Shaping a minibinder for a bacterial proline dehydrogenase

A helical surface crowded with arginines, interspersed with acidic groups and bordered by a hydrophobic patch, asks a binder to satisfy charge and shape together. The site belongs to proline dehydrogenase from Streptomycetaceae, and the binder has 63 residues. All structures and effects on binding here are computed predictions, not laboratory measurements.

Target sequence: MDWGTLVGTGLGALLGIGSTLAVDGARSRRDKEVRDEQLRRQVYGEYLIALSRTRSELRDIAHNIHDSPEDRARQVRDRVRENGAYELRHQLQLCAPTEVLALVDRVHAALRDFRDQVLNGATSQDETYRAKRASYEAAARDLREAMRRDLGVAPGD

Starting binder: SMSLDEFKEYFSEYAEYFSDEEIEKDYKDLNGDDDIEFDEETQEKIYELEALFIRKFLNGEIR

The predicted pose of the binder on its target:
């Protein structure tokens, strides 16, 4: 399938980096510093991916404007369990600097507020939904920029 | 079917990192010349594109 080929090629390159991190043990101190940075990069990526999927599940539920509010609330409870993000938060606590952890806390607070709007029946047409989604997206942007700074990847300006 | 504007909403979180031309190209690659029904298969492909973006972002491969 054309879609699978395109995505598969990109995923293959990224999985190669992750596999390198999984193989390494305790090497020299220089090797450990490089591996610790690669591990953080992998954990950051997995965490941001998990957040993105939780946000997308909430967005998809809120777009069902013709469902009853009760059906949307049930979908939030059933589909949006904060699965990998919650578990990965603990891994971040073991390896991420204080600035990143503070922004993780703010992202979770904003995501909870966003989730609560959809749980209370808001749809994509409601201003309160859009406001909470925007607040989450701003917090998520701040977090991923802090992660990039921590990894030494320079943004443009 | 999913419109270009609806597709851009899926990537609104990352909009400052992509030009409109790049987003429109991805839209055409996913939908072709005909509108595609938005279904679970298409949703999974969109999730995979978001994951690819995140990994490239952290690797410094995009602005």

Each trial mutates the binder and compares it with the baseline, the best design so far. Because mutations come in groups, individual explanations are inferences.

Trial 1 grafts Glu9 to Arg, Tyr10 to Val and Ala51 to Gln onto the starting design, greatly loosening its predicted grip. No reliable pose emerges. In helix 1, Glu9 had paired with target Arg133 and Tyr10 had hydrogen-bonded to target Asp60. Arginine plausibly repels the first partner, while valine cannot bond to the second.

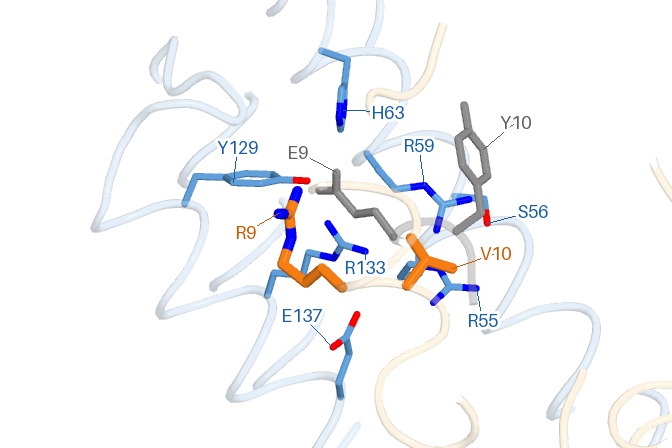
Tyr10 to Val and Glu9 to Arg, overlaid on the earlier pose near target Arg59 and Arg133, with old side chains gray, new ones orange and target residues blue. Each close-up shows one of several predicted models, with close polar atoms joined by dashes; the text goes by what most predictions agree on, which may be fewer bonds.

For trial 2's variant, Tyr10 to Phe, Phe57 to Tyr and Gly60 to Ala, the modelled interface binds far worse. Again the binder cannot be placed with confidence. Phenylalanine lacks the hydroxyl that bonded to target Asp60, although restricting the loop at the binder's Gly60 could also matter.

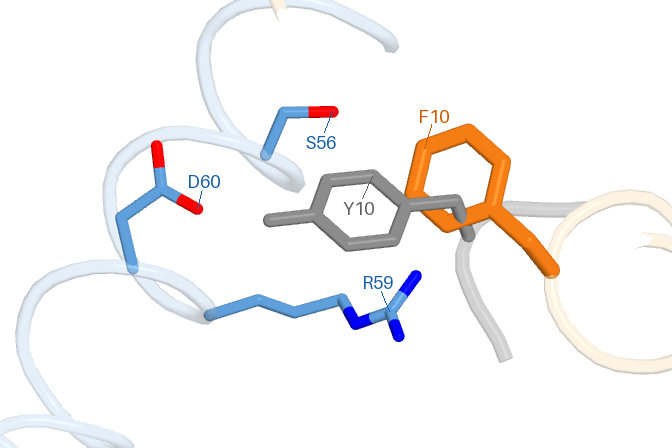
Tyr10 to Phe beside target Ser56, Arg59 and Asp60.

Carrying Gln43 to Arg, Glu50 to Gln and Phe57 to Tyr, all in helix 3, the trial 3 binder is predicted to bind better. Arg43 turns simple packing against target Asp60 into a salt bridge. Gln50 gives up bridges to target Arg55 and Arg59 but hydrogen-bonds to Ser52 as well as Ser56. Tyr57 still lies against target Arg144 and Arg148 and adds a bond to the Arg144 backbone. All three enter the baseline.

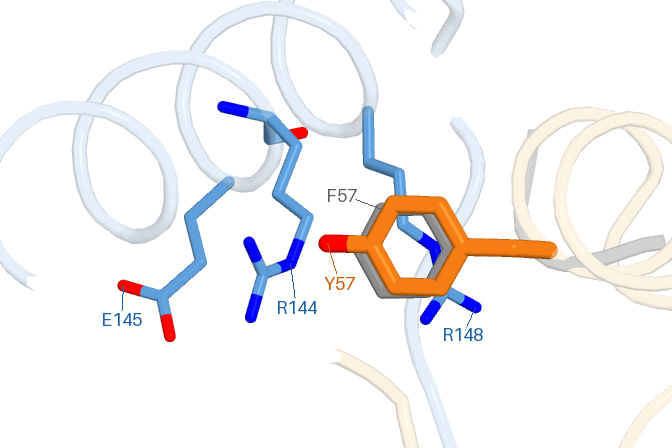
Phe57 to Tyr beside target Arg144, Glu145 and Arg148.

With Ser12 to Gln, Phe38 to Glu and Leu58 to Met in trial 4, computed binding appears diminished. Glu38 gains a salt bridge to target Arg59, but the pose shifts and Glu9 loses its own. Flexible Met58 exchanges target Leu151 for Met147, perhaps fitting the hydrophobic patch less well.

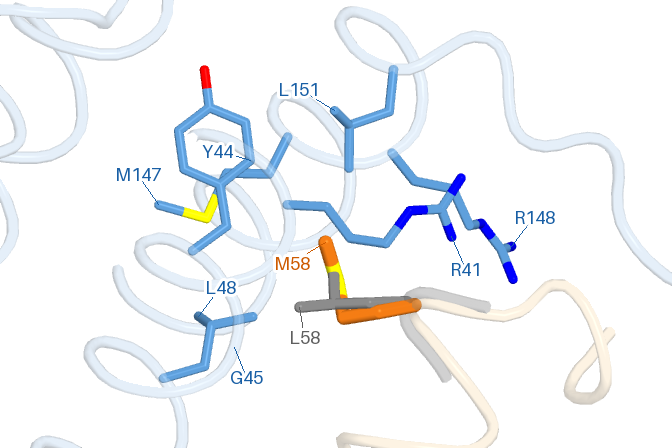
Leu58 to Met among target Tyr44, Leu48, Met147 and Leu151.

Trial 5's complex, with Glu16 to Tyr, Arg43 to Lys and Gln50 to Asn, is predicted to bind much less tightly. Lys43 keeps the salt bridge and Tyr16 packs against target arginines, but the binder moves. Asn50, one carbon shorter, loses the bonds to both target serines, suggesting that reach matters.

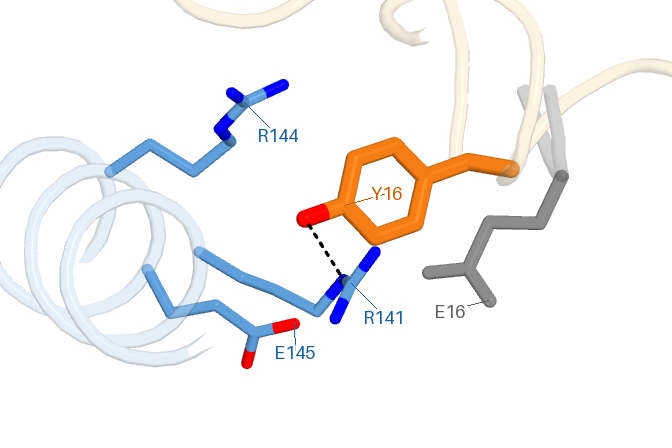
Glu16 to Tyr beside target Arg141, Arg144 and Glu145.

Introducing Glu9 to Gln, Arg43 to Tyr and Tyr47 to Ala in trial 6 sharply loosens the modelled grip. Neutral residues forfeit the salt bridges to target Arg59, Arg133 and Asp60, and new hydrogen bonds apparently fail to compensate. Small Ala47 retains only the contact with target Arg53.

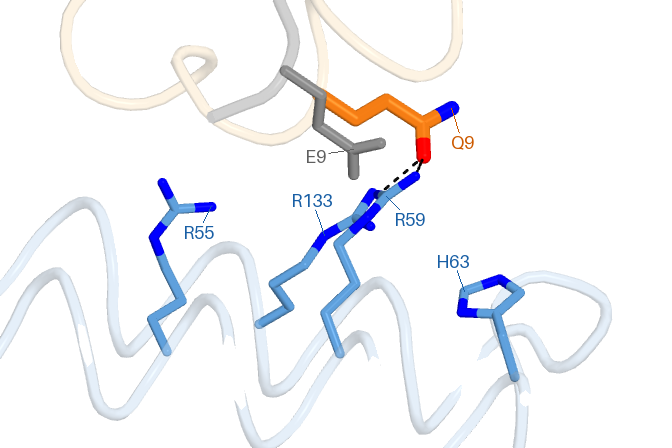
Glu9 to Gln near target Arg55, Arg59 and Arg133.

For trial 7's variant, Glu9 to Asp, Ser12 to Ala and Glu16 to Asp, the predicted interface binds better. Asp9 keeps both salt bridges with a shorter, less flexible side chain, while Ala12 surrenders a bond to target Arg55. In the loop, Asp16 no longer sits close to target Glu145, possibly easing repulsion. This becomes the baseline.

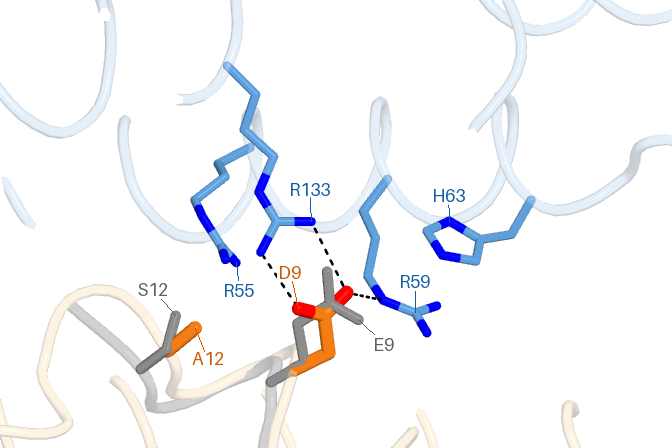
Glu9 to Asp and Ser12 to Ala near target Arg55, Arg59 and Arg133.

Carrying Glu13 to Asp, Phe38 to Trp and Asn59 to Asp, the trial 8 binder is expected to bind far worse. Asp13 loses the salt bridge to target Arg144 and sits near the like charge of Glu137. Trp38 only grazes the target, and Asp59's new bridge to target Arg41 does not rescue the design.

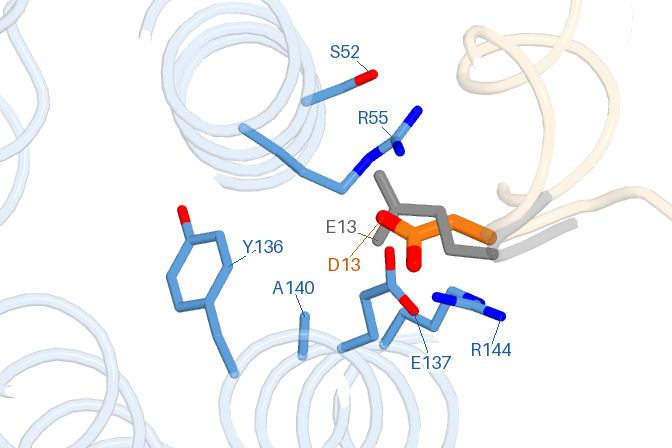
Glu13 to Asp among target Arg55, Glu137 and Arg144.

With Ala12 to Gly, Arg43 to Glu and Tyr57 to Phe in trial 9, predicted binding appears greatly diminished. Glu43 sets a negative charge beside target Asp60, and Phe57 loses the bond to the target's Arg144 backbone. Glycine may also destabilize helix 1.

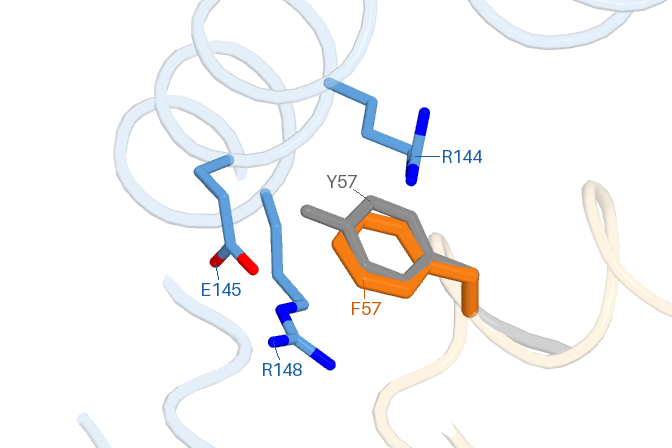
Tyr57 to Phe beside target Arg144, Glu145 and Arg148.

Trial 10's complex, with Tyr10 to Leu, Ala12 to Ser and Arg43 to Glu, binds much less tightly in the model. Ser12 gains hydrogen bonds to target arginines, but Leu10 loses the tyrosine's hold on target Arg59 and Asp60, and Glu43 again faces a like charge.

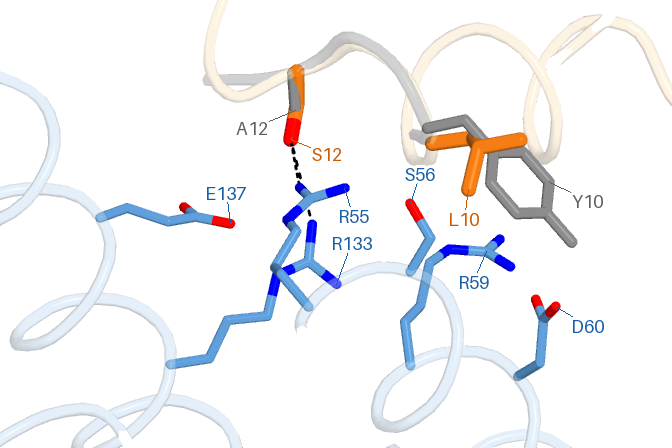
Tyr10 to Leu and Ala12 to Ser near target Arg55, Arg59, Asp60 and Arg133.

Grafting on Tyr10 to Asn, Tyr17 to Trp and Asn59 to His in trial 11 greatly loosens the predicted grip. Asn10 bonds to target Ser56 but no longer reaches Asp60, so polarity alone seems no substitute for tyrosine. His59 trades a hydrogen bond to target Arg41 for packing, and Trp17 stays peripheral.

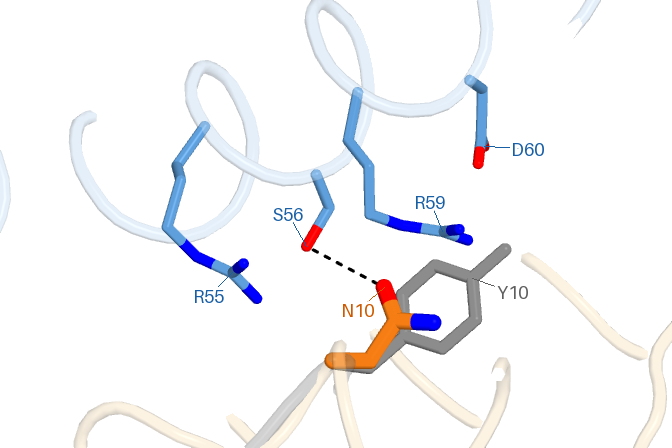
Tyr10 to Asn beside target Ser56, Arg59 and Asp60.

For trial 12's variant, Glu13 to Asp, Gln50 to Glu and Tyr57 to Phe, the computed interface binds far worse. Asp13 loses the bridges to target Arg55 and Arg144, and Phe57 drops its bond to the latter. Glu50 bonds to target Ser52 but not Ser56, and its charge finds no partner.

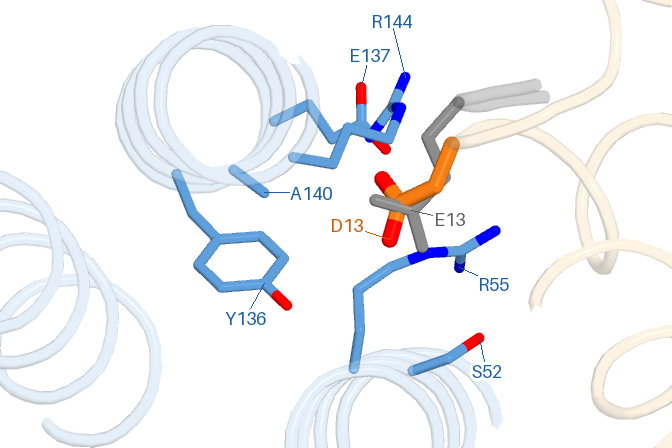
Glu13 to Asp near target Arg55, Glu137 and Arg144.

Carrying Arg43 to Glu, Gln50 to Phe and Ile62 to Leu, the trial 13 binder is predicted to bind far worse. No dependable pose is available to explain this. Besides the charge reversal, a bulky ring replaces an amide that bonded to two target serines, a likely mismatch.

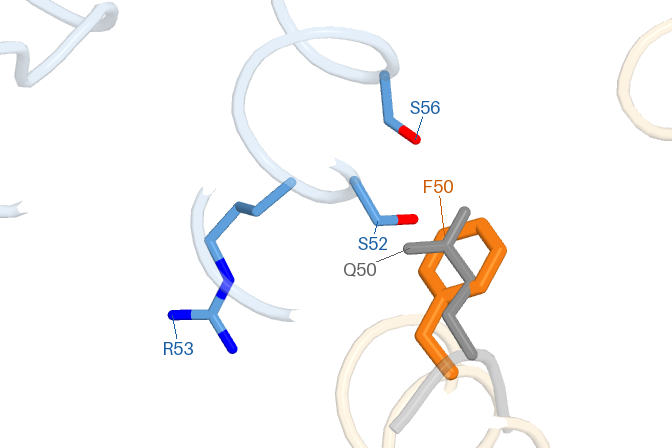
Gln50 to Phe, overlaid on the earlier pose near target Ser52, Arg53 and Ser56.

With Tyr10 to Val, Ile54 to Tyr and Arg63 to Val in trial 14, modelled binding appears sharply diminished. Val10 keeps only a backbone bond, and Val63 stops packing against target Gly156 and Asp157. Tyr54 extends its packing from target Leu48 and Ile49 to Ser52, but its own effect cannot be separated.

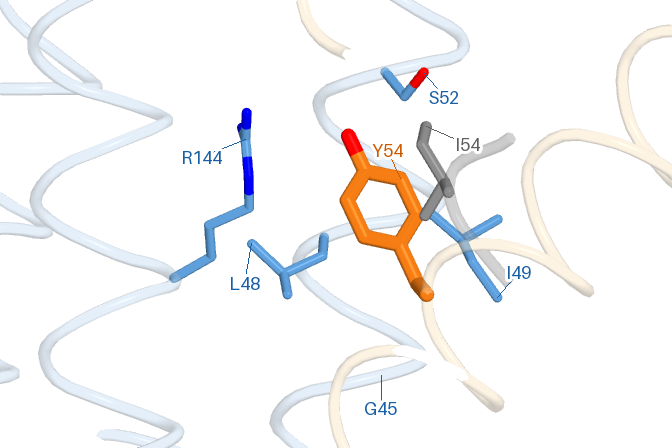
Ile54 to Tyr beside target Leu48, Ile49 and Ser52.

Trial 15's complex, with Tyr14 to His, Phe18 to Val and Arg55 to Asn, is predicted to bind more tightly. His14 exchanges packing on target Arg144 for a hydrogen bond to Ser52. The binder's Glu13 also bonds to that serine, though it loses its salt bridges. Val18 and Asn55 make little or no contact, but removing an arginine may suit this positive surface. All three are carried forward.

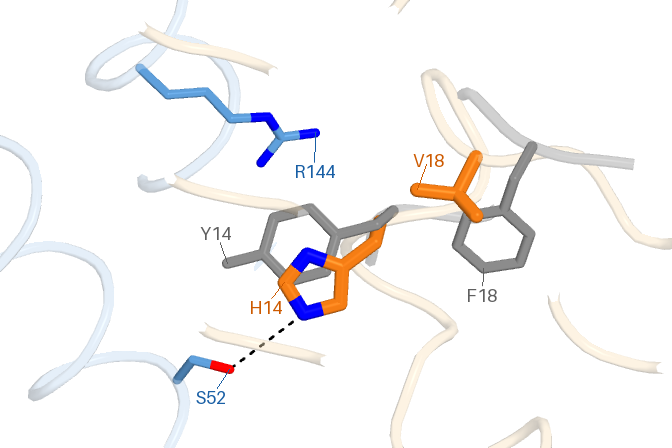
Tyr14 to His and Phe18 to Val, with target Ser52 and Arg144.

Introducing Glu13 to Asp, Tyr57 to Phe and Ile62 to Phe in trial 16 leaves the predicted grip about unchanged, and the baseline stands. Asp13 trades the bond to target Ser52 for a bridge to Arg144, while both phenylalanines preserve the existing contacts. Asp13 and Phe57, present in earlier losses, thus seem tolerable in this setting.

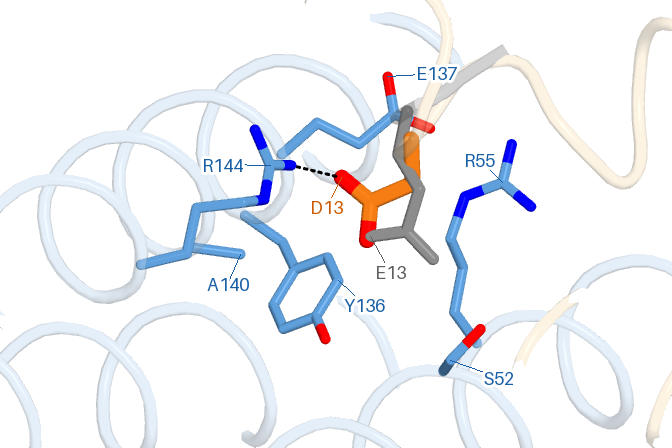
Glu13 to Asp among target Ser52, Arg55 and Arg144.

For trial 17's variant, Tyr10 to Asn, Ala12 to Glu and Asn55 to Trp, the modelled interface binds worse. Glu12 bridges target Arg55 and Arg133, and Trp55 adds packing around target Ile49. However, Asp9 loses its bridge to Arg133, and Asn10 keeps almost none of the tyrosine's contacts.

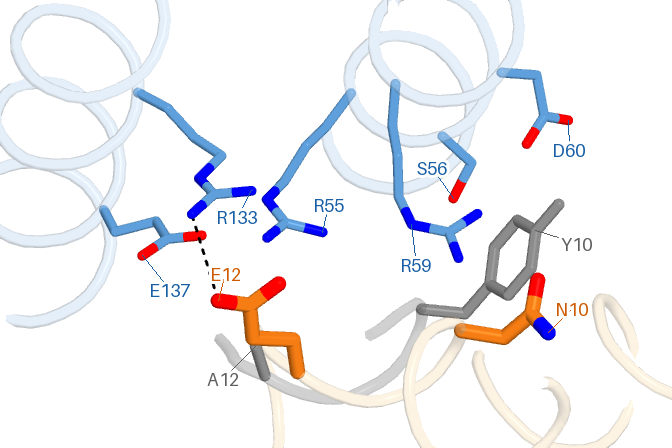
Tyr10 to Asn and Ala12 to Glu near target Arg55, Arg59, Asp60 and Arg133.

Carrying Asp9 to Glu, Glu13 to Phe and Tyr47 to Trp, the trial 18 binder is expected to bind worse. Phe13 packs broadly but cannot hydrogen-bond to target Ser52. Glu9 misses target Arg133, and Trp47 slides from target Ser56 toward Glu57. Added bulk apparently does not repay the lost polar contacts.

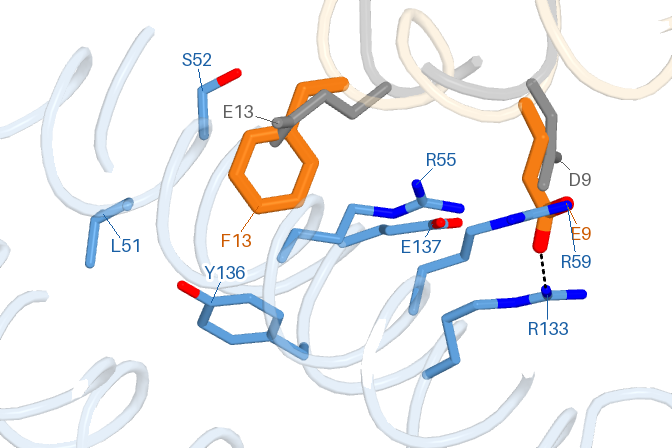
Glu13 to Phe and Asp9 to Glu near target Ser52, Arg59, Arg133 and Tyr136.

The best design comes from trial 15 and retains the mutations of trials 3 and 7. It has a confidently modelled interface and is predicted to bind far better than the starting design.

Final binder: SMSLDEFKDYFAEHADYVSDEEIEKDYKDLNGDDDIEFDEETREKIYELQALFINKYLNGEIR

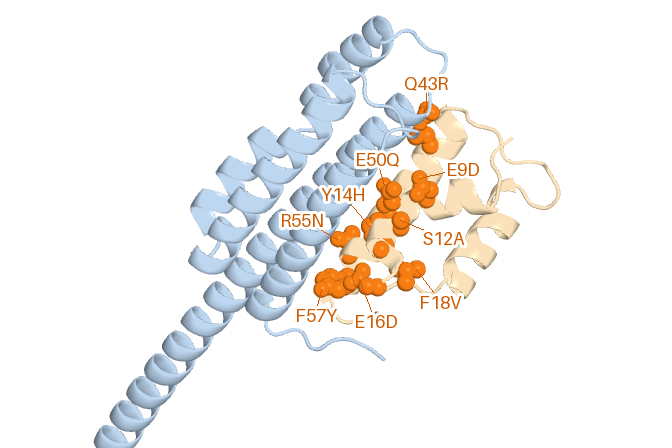
The final complex, with the target pale blue, the binder pale orange and side chains that differ from the start as orange spheres.

The predictions favor a binder that matches this target's charges locally. In helix 1, that means a short acid at position 9 between target Arg59 and Arg133, and tyrosine at 10 to pack and bond with Arg59 and Asp60. Every variant lacking that tyrosine fares worse, though none changes it alone. A small residue at 12, an acid at 13 and histidine at 14 complete this face. In the final model, the loop's Asp16 also pairs with target Arg141 and Arg144.

In helix 3, the predictions favor arginine at 43 opposite target Asp60, tyrosine at 47 against Arg53, and glutamine at 50 spanning Ser52 and Ser56. Ala51, Ile54 and Leu58 cover the target's hydrophobic patch of Tyr44, Leu48, Ile49 and Leu151. An aromatic ring at 57 lies against target Arg144 and Arg148, and the binder's tail holds Arg148 through backbone bonds. The changes to avoid appear to be an acid at 43, a neutral or positive residue at 9, a shorter or bulky one at 50, and new contacts that displace established ones.